# A minibinder for 2-amino-4-hydroxy-6-hydroxymethyldihydropteridine diphosphokinase

A surface that mixes small nonpolar side chains with charged ones poses a double problem: a binder must cover the hydrocarbon without stranding the charges away from water. This site, on 2-amino-4-hydroxy-6-hydroxymethyldihydropteridine diphosphokinase from Actinomycetota, is such a surface, formed largely by a helix and a neighbouring strand and loop. All structures and outcomes here are computational predictions, untested by experiment.

Target sequence: MTRAVIALGANLGNRAETIAAAIERLGATDGVDVVVVSELVENIAIRPDGPDDTHPSYLNGVAIVETTLPAAGLLAALHAIEDAHGRTRTERWGDRTLDLDLIVFGDLIEDGNLVIPHPRAHERSFVLVPWLSIDPDATIPGRGPVRDLPAAVPA

Starting binder: MTLREFKKQILKIVFIEKGAQSYQEVKEFLSKPESREEVEELAKNLGISKEKILELVEELEEEEQ

This is the structural model for those sequences.
């Protein structure tokens, strides 16, 4: 089995239930076992137009899975879950954004049809901080220990 | 956290966002007929039964007393 790290995010509607449903569906996928999930934390996006009542914050977290799927197979499963929870951007009520990002897949480094590790994860505190909270020894293949990355500090 | 503890966190977030001010209000919500469809959807999203939801809520209540 291969260990993979998945970043979780949702910012509209029933955010916590959306993430919970995604985790449940991920664990029900043949060849995928959800090992541990981080605490979900609320992250307020800094916006040029400032806060208002119609701009909800993100809930973010990280899940660690073990899988028998190849990286492309796991990514396809993540996309299928996102599609099942995605709605058109034109529907205000019920419009839900679910983000499931494949961050690392074992020690795989690939820069072709698949880009793994995720090309921006090393810059994202909302990925690195929750990941360290459940795996202090986390590494990004090709970049070294997560704890040594500048973004690995709470915002 | 374990998947069990994760589901407990989800329940806390859900009921805080619904404006519950006590675990008694949460238990009333879980039992009343007007909430049945919403409780069934919550159970589906968590992949557990309504009875398990109540068990987890009771654990949260005990932990905070």
């Amino acid at each position: 089995m291969t260990r993979a790290v998945i970043a979780l995010g949702a910012n509209l509607g029933n955010r916590a239930e959306t993430i919970a449903a995604a985790i449940e569906r991920l664990g029900a996928t043949d060849g995928v076992d959800v090992v541990v999930v981080s605490e979900l934390v609320e992250n307020i996006a800094i916006r040029p137009d400032g806060p208002d009542d119609t701009h909800p914050s993100y809930l973010n977290g990280v899940a660690i899975v073990e899988t028998t799927l190849p990286a492309a197979g796991l990514l396809a499963a993540l996309h299928a879950i996102e599609d099942a929870h995605g709605r058109t951007r034109t529907e205000r009520w019920g419009d839900r954004t679910l983000d499931l990002d494949l961050i690392v897949f074992g020690d795989l480094i690939e820069d072709g049809n698949l880009v793994i590790p995720h090309p921006r994860a090393h810059e994202r505190s909302f990925v690195l901080v929750p990941w360290l909270s459940i795996d202090p020894d986390a590494t990004i293949p090709g970049r070294g220990p997560v704890r040594d990355l500048p973004a690995a500090v709470p915002a | 956290m374990t998947l069990r503890e994760f589901k407990k966190q989800i329940l806390k977030i859900v009921f805080i966002e619904k404006g519950a001010q006590s675990y008694q209000e949460v238990k009333e919500f879980l039992s009343k007929p007007e909430s049945r469809e919403e409780v069934e959807e919550l159970a589906k999203n968590l992949g557990i039964s309504k009875e398990k939801i109540l068990e987890l809520v009771e654990e949260l209540e005990e932990e905070e007393q």

The binder is a helical protein of 65 residues. Its first helix lies across the target's Ala16, Ala20 and Leu40, while its third meets the target's Glu17 and Ala21. Each trial mutates the current lead, initially this starting design, and is judged against it.

## Trial 1: arginine in place of Lys44

For the Arg44 variant, predicted affinity stays level. Neither side chain makes steady contact with the target from this position in the third helix, and the positive charge is conserved. The mutation is not kept.

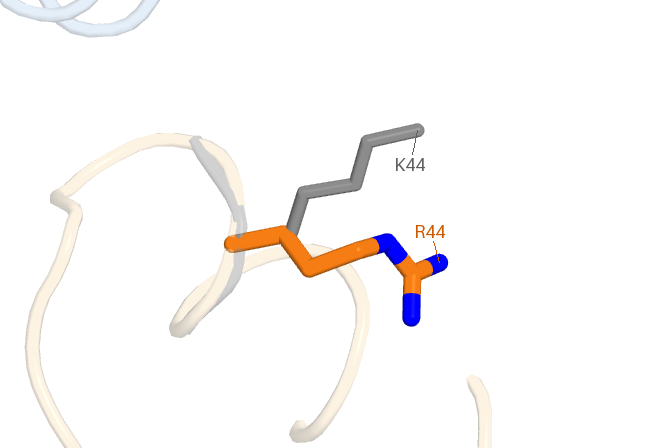
Arginine (orange) replaces binder Lys44 (gray), with no target residue, blue in these close-ups, near enough to draw. In every panel, a dashed line is a polar contact in that particular model; the description keeps to bonds found in a majority of the models.

## Trial 2: lysine in place of Gln9

At first look, Lys9 seems to hurt predicted binding. Gln9, in the first helix, packs against the target's Glu39 and Leu40 and hydrogen-bonds to the Leu40 backbone. With lysine, the model cannot place the binder confidently. A nearby glutamate evidently does not guarantee that a positive charge will help, and glutamine stays.

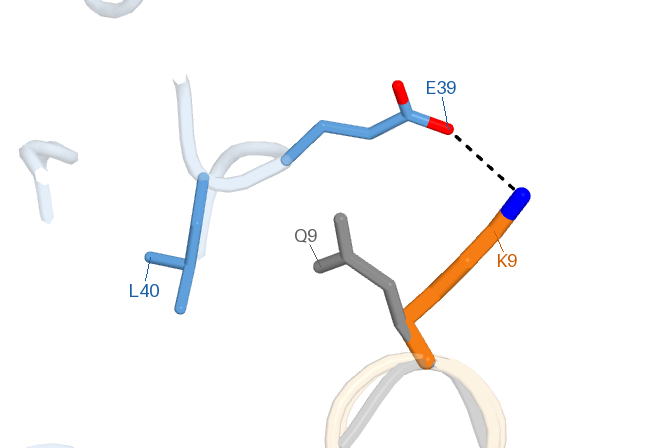
Lysine replaces binder Gln9 beside target Glu39 and Leu40.

## Trial 3: alanine in place of Ile10, valine in place of Ile13

With Ala10 and Val13, the binder is predicted to underperform the current lead. Ile10 rests on the target's Ala16 and Ala20, and Ile13 on its Ala16 and Leu59. The variant has no reliable docked arrangement and is dropped. Shortening both side chains may leave too little hydrocarbon against this patch.

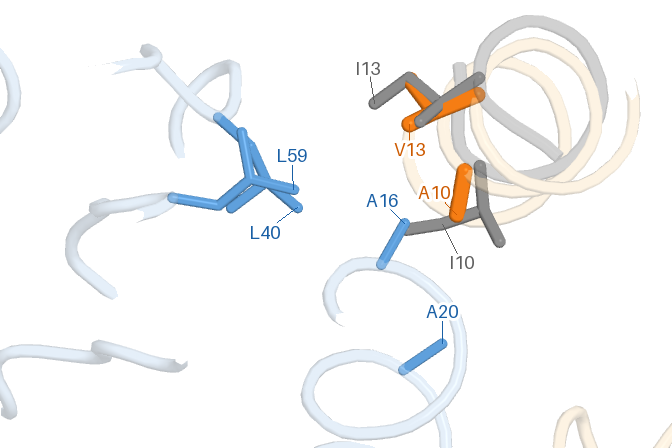
Alanine and valine replace binder Ile10 and Ile13 near target Ala16, Ala20, Leu40 and Leu59.

## Trial 4: valine in place of Phe6, aspartate in place of Glu17

In a word, the prediction for this pair is worse. Phe6 spans the target's Ala20, Ile23, Val37 and Leu40, while the binder's Glu17 forms a salt bridge with target Arg15. Both replacements have less reach, which may matter, but the variant's placement is too uncertain to show it. Neither is retained.

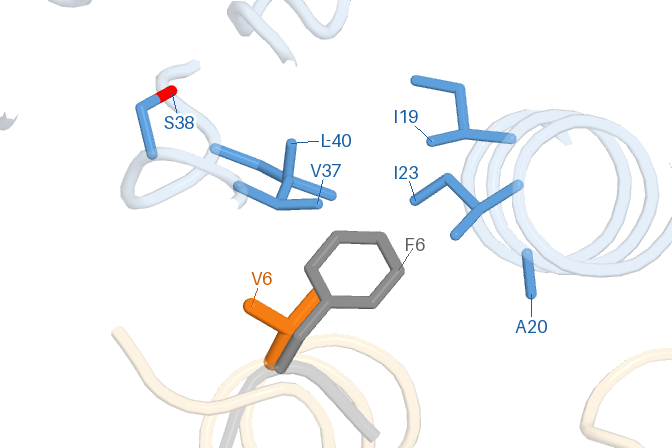
Valine replaces binder Phe6 among target Ala20, Ile23, Val37 and Leu40.

## Trial 5: valine in place of Met1, histidine in place of Phe6, glutamate in place of Ile13, threonine in place of Gly47

For this variant, predicted affinity falls sharply, and the lead is unchanged. Met1 lies against the target's Ser38 and Glu39, with a backbone hydrogen bond to Val37, and the loop residue Gly47 grazes target Glu24. No credible complex emerges after mutation. Polar groups at the nonpolar contacts of binder positions 6 and 13 are a plausible cause, though no single mutation can be blamed.

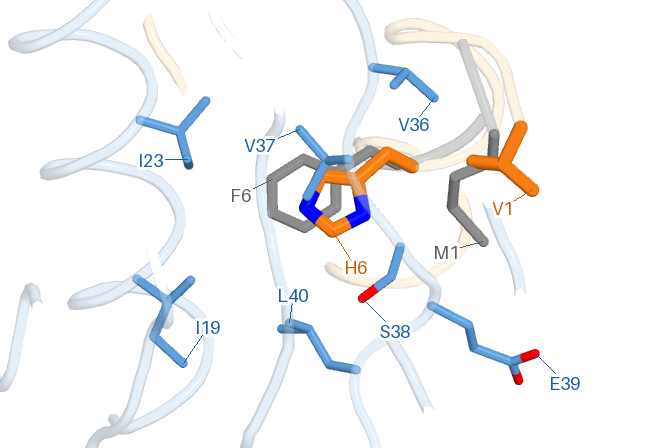
Valine and histidine replace binder Met1 and Phe6 near target Ile23, Val37, Glu39 and Leu40, with the variant overlaid on the earlier pose.

## Trial 6: arginine in place of Gln9 and of Asn45

The paired arginines seem to hurt predicted binding badly. Asn45 packs against the target's Glu17 and Ala21, hydrogen-bonding to the former and, backbone to backbone, to the latter. Gln9 also makes a hydrogen bond, to the target's Leu40. Bulky cations may fit poorly where these neutral amides sit, but the model offers no dependable pose, and both are discarded.

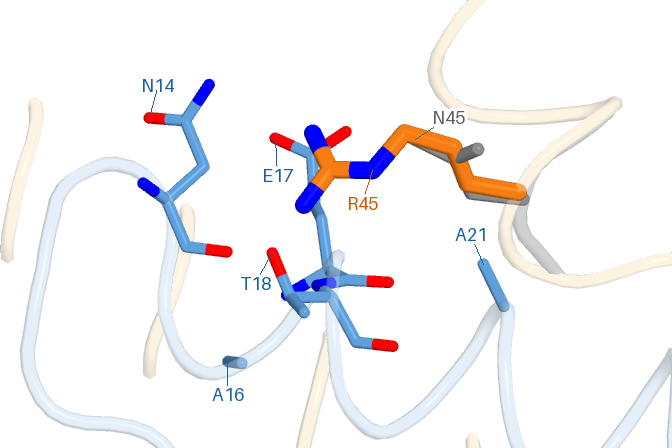
Arginine replaces binder Asn45 near target Glu17 and Ala21, with the variant overlaid on the earlier pose.

## Trial 7: phenylalanine in place of Leu3, glutamine in place of Glu17

With Phe3 and Gln17, the binder is predicted to match the current lead. Leu3 only brushes the target's Ile23, Val34 and Val37, whereas phenylalanine packs against Val34 and Val35. Glutamine gives up the salt bridge, keeping faint contact with target Gly13 and Arg15. A gain may offset a loss, or both may be small. The pair is not adopted.

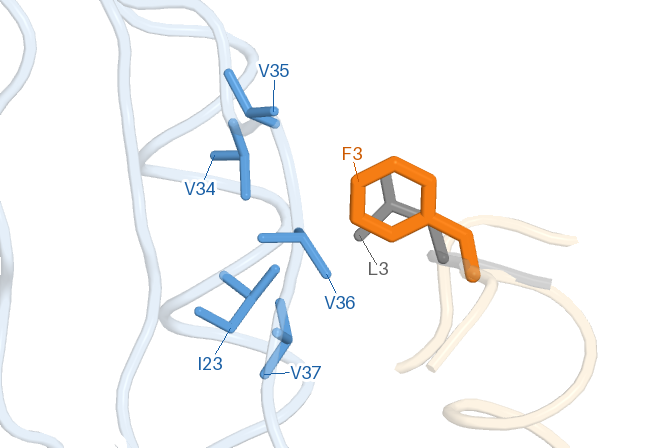
Phenylalanine replaces binder Leu3 near target Ile23, Val34, Val35 and Val37.

## Trial 8: isoleucine in place of Val14, lysine in place of Asn45

The computed verdict on this pair is worse. Val14 and Asn45 both pack against the target's Glu17, and with larger residues at both positions the binding mode becomes uncertain. Crowding around that glutamate is one possible reading. The lead keeps both original residues.

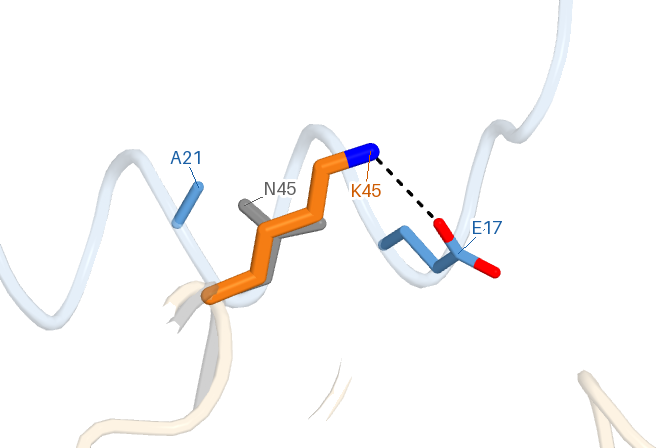
Lysine replaces binder Asn45 beside target Glu17 and Ala21.

## Trial 9: methionine in place of Phe6, glutamine in place of Glu17

For the Met6 and Gln17 variant, predicted affinity falls, and no trustworthy pose is found. Gln17 was tolerated alongside Phe3, so suspicion leans toward methionine, a flexible chain that may cover the target's nonpolar patch less well than a flat ring. The lost salt bridge could also contribute. The pair is set aside.

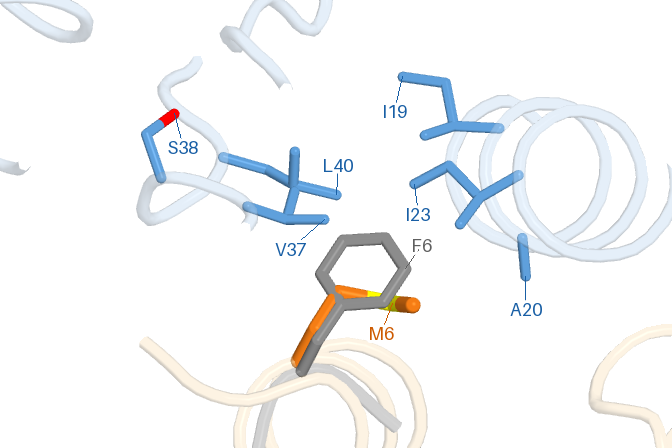
Methionine replaces binder Phe6 near target Ala20, Ile23, Val37 and Leu40.

## Trial 10: proline in place of Phe6, aspartate in place of Gly47

This combination seems to damage predicted binding severely, and it is dropped. Proline removes the ring's packing and tends to disrupt helices, while aspartate brings negative charge near the target's Glu24. Either could matter, since the variant cannot be docked with confidence.

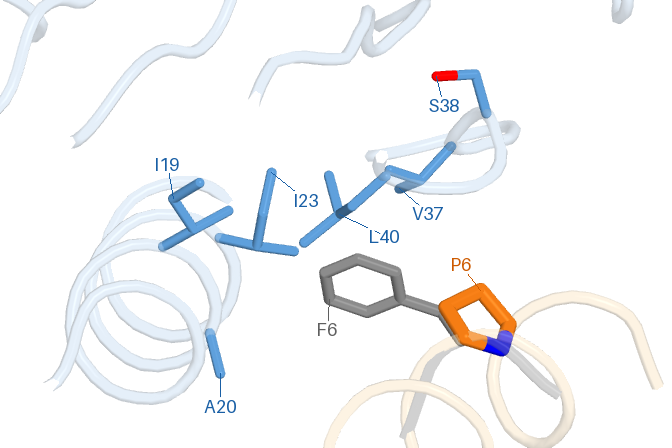
Proline replaces binder Phe6 near target Ala20, Ile23, Val37 and Leu40, with the variant overlaid on the earlier pose.

## Trial 11: histidine in place of Gln9, valine in place of Ile10

With His9 and Val10, the binder is predicted to outbind the current lead, and it becomes the new lead. Histidine preserves glutamine's packing on the target's Glu39 and Leu40 and its hydrogen bond to the Leu40 backbone. Valine still covers target Ala16 and Ala20, while binder Met1 loses contact with target Ser38. A subtly better fit is possible, but the contacts do not explain the gain.

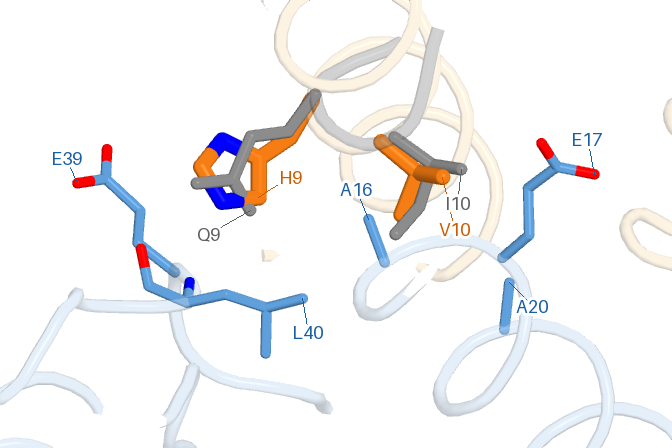
Histidine and valine replace binder Gln9 and Ile10 near target Ala16, Ala20, Glu39 and Leu40.

## Trial 12: isoleucine in place of Leu3, serine in place of His9, leucine in place of Ala20, threonine in place of Ser22

In a word, this set is predicted to be better, and all its mutations are carried forward. Ile3 packs on target Val34, as Leu3 does in the current lead. Binder loop positions 20 and 22 make no steady contact before or after. Ser9 gives up histidine's contacts, while binder Ile13 gains packing on target Leu59.

No mutation can take sole credit. The hydrogen bond from position 9 is, however, dispensable here, so lysine's earlier penalty may reflect its length or charge more than a lost bond.

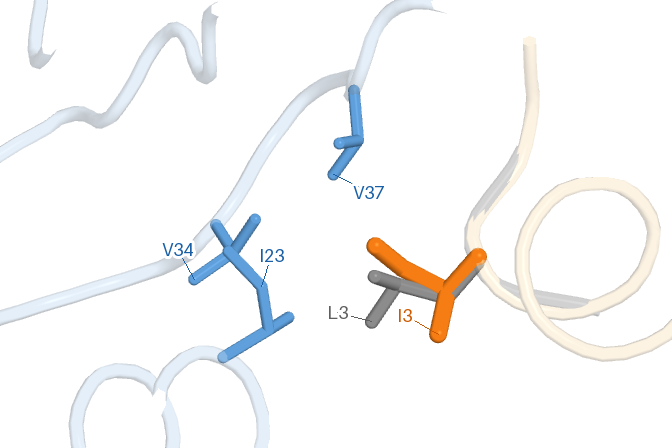
Isoleucine replaces binder Leu3 near target Ile23, Val34 and Val37.

## Trial 13: tyrosine in place of Phe6, lysine in place of Glu17, glutamine in place of Asn45, proline in place of Leu46

For this variant, predicted affinity falls steeply, and none of the mutations is kept. Tyrosine adds a hydroxyl at a nonpolar contact, lysine puts like charge near target Arg15, and glutamine lengthens a hydrogen-bonding side chain. Proline may distort the third helix where Leu46 skims the target's Ala20 and Glu24. Without a reliable pose, these explanations remain conjecture.

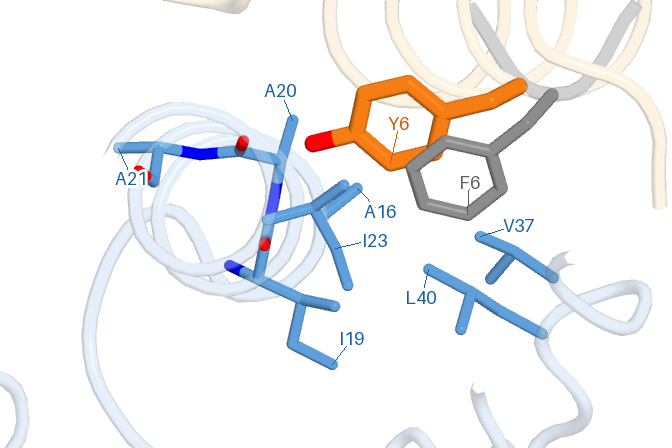
Tyrosine replaces binder Phe6 near target Ala20, Ile23, Val37 and Leu40, with the variant overlaid on the earlier pose.

## Trial 14: alanine in place of Ile16, aspartate in place of Glu28

This pair seems to help predicted binding and joins the lead. The positions lie in the binder's first and second helices, and neither touches the target steadily before or after mutation. Any benefit is presumably indirect.

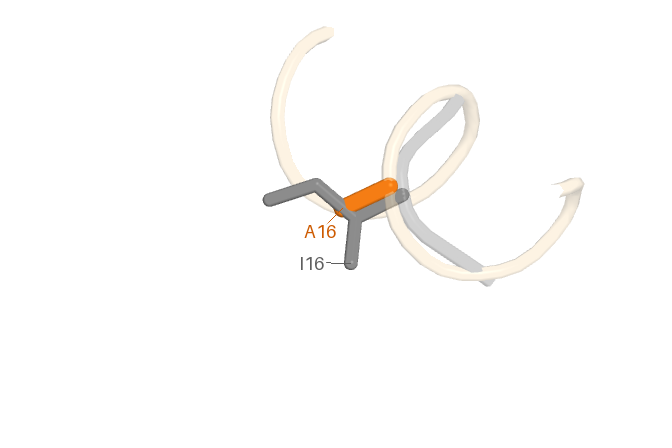
Alanine replaces binder Ile16, with no target residue close enough to draw.

## Trial 15: isoleucine in place of Val10

With Ile10 restored, the binder is predicted to underperform the current lead. Isoleucine keeps valine's contacts with target Ala16 and Ala20 and also reaches Leu40, but binder Phe6 loses its packing on target Ala20. The extra carbon may displace the neighbouring ring. This single mutation shows a preference for valine in the current lead, and valine stays.

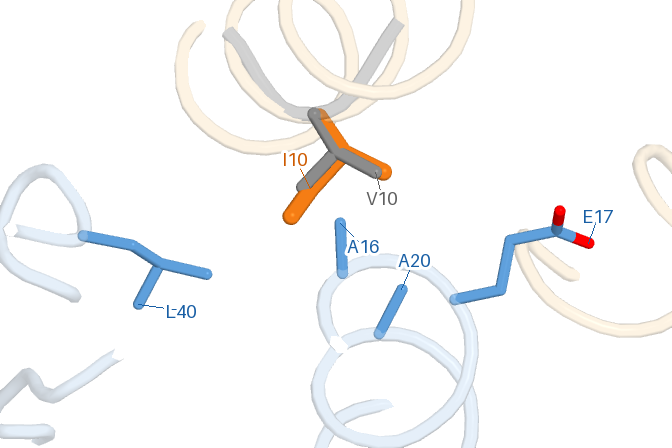
Isoleucine replaces binder Val10 near target Ala16, Ala20 and Leu40.

## Trial 16: asparagine in place of Thr2

The computed verdict on Asn2 is better, and it enters the lead. Neither residue holds a steady contact with the target. Asparagine can cap the start of a helix, but so can threonine, and the reason for the gain is unclear.

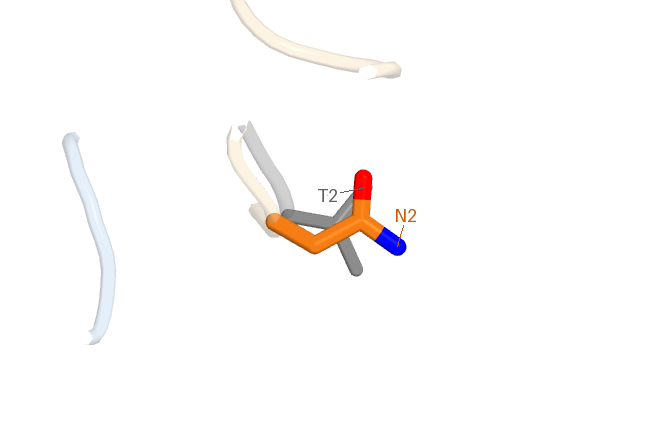
Asparagine replaces binder Thr2, with no target residue close enough to draw.

## Trial 17: serine in place of Glu41

For the Ser41 variant, predicted affinity stays level. Both side chains make only glancing contact with target Glu17 from the third helix, so removing a like charge apparently offers little. The lead keeps glutamate.

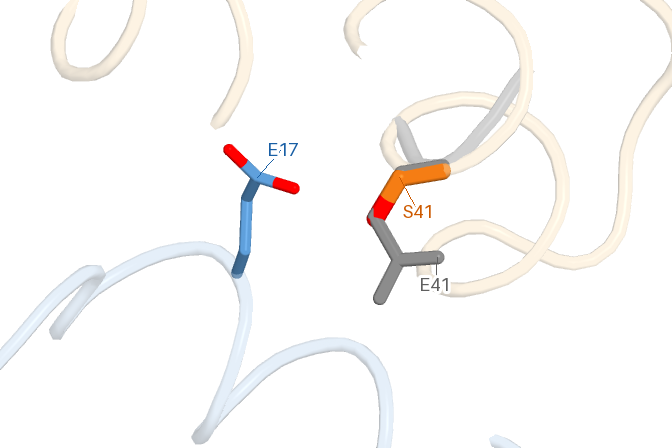
Serine replaces binder Glu41 near target Glu17.

## What this target wants from a binder

The best design overall is the lead from trial 16. It carries Asn2, Ile3, Ser9, Val10, Ala16, Leu20, Thr22 and Asp28, has a confidently modelled interface, and is predicted to bind far better than the start.

Final binder: MNIREFKKSVLKIVFAEKGLQTYQEVKDFLSKPESREEVEELAKNLGISKEKILELVEELEEEEQ

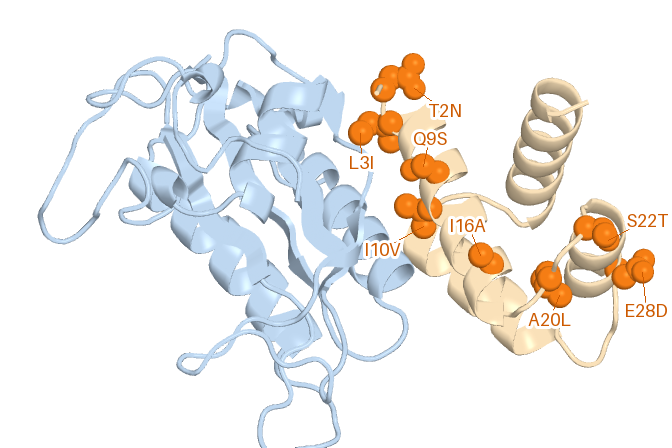
The final complex shows the target in pale blue and the binder in pale orange, with side chains that differ from the start as orange spheres.

The predictions favor a nonpolar face on the first helix. Phe6 covers the target's Ala20, Ile23, Val37 and Leu40, and every variant lacking it fares worse, although each carries other mutations too. Position 10 does better with valine than isoleucine over target Ala16 and Ala20. Ile13 ends up against target Ala16 and Leu40, and Ile3 against Val34.

Polar contacts border this core. Binder Lys7 pairs with target Glu24, binder Glu17 pairs with target Arg15, and the Met1 backbone bonds to target Val37, though none is tested alone. Binder Val14, Leu42 and Asn45 gather around target Glu17, with the short amide of Asn45 supplying a hydrogen bond.

The predictions argue against long cationic side chains at binder position 9, where serine suffices. More tentatively, they disfavor longer residues at 45, proline within the contacting helices, and smaller or polar replacements at 6 and 13.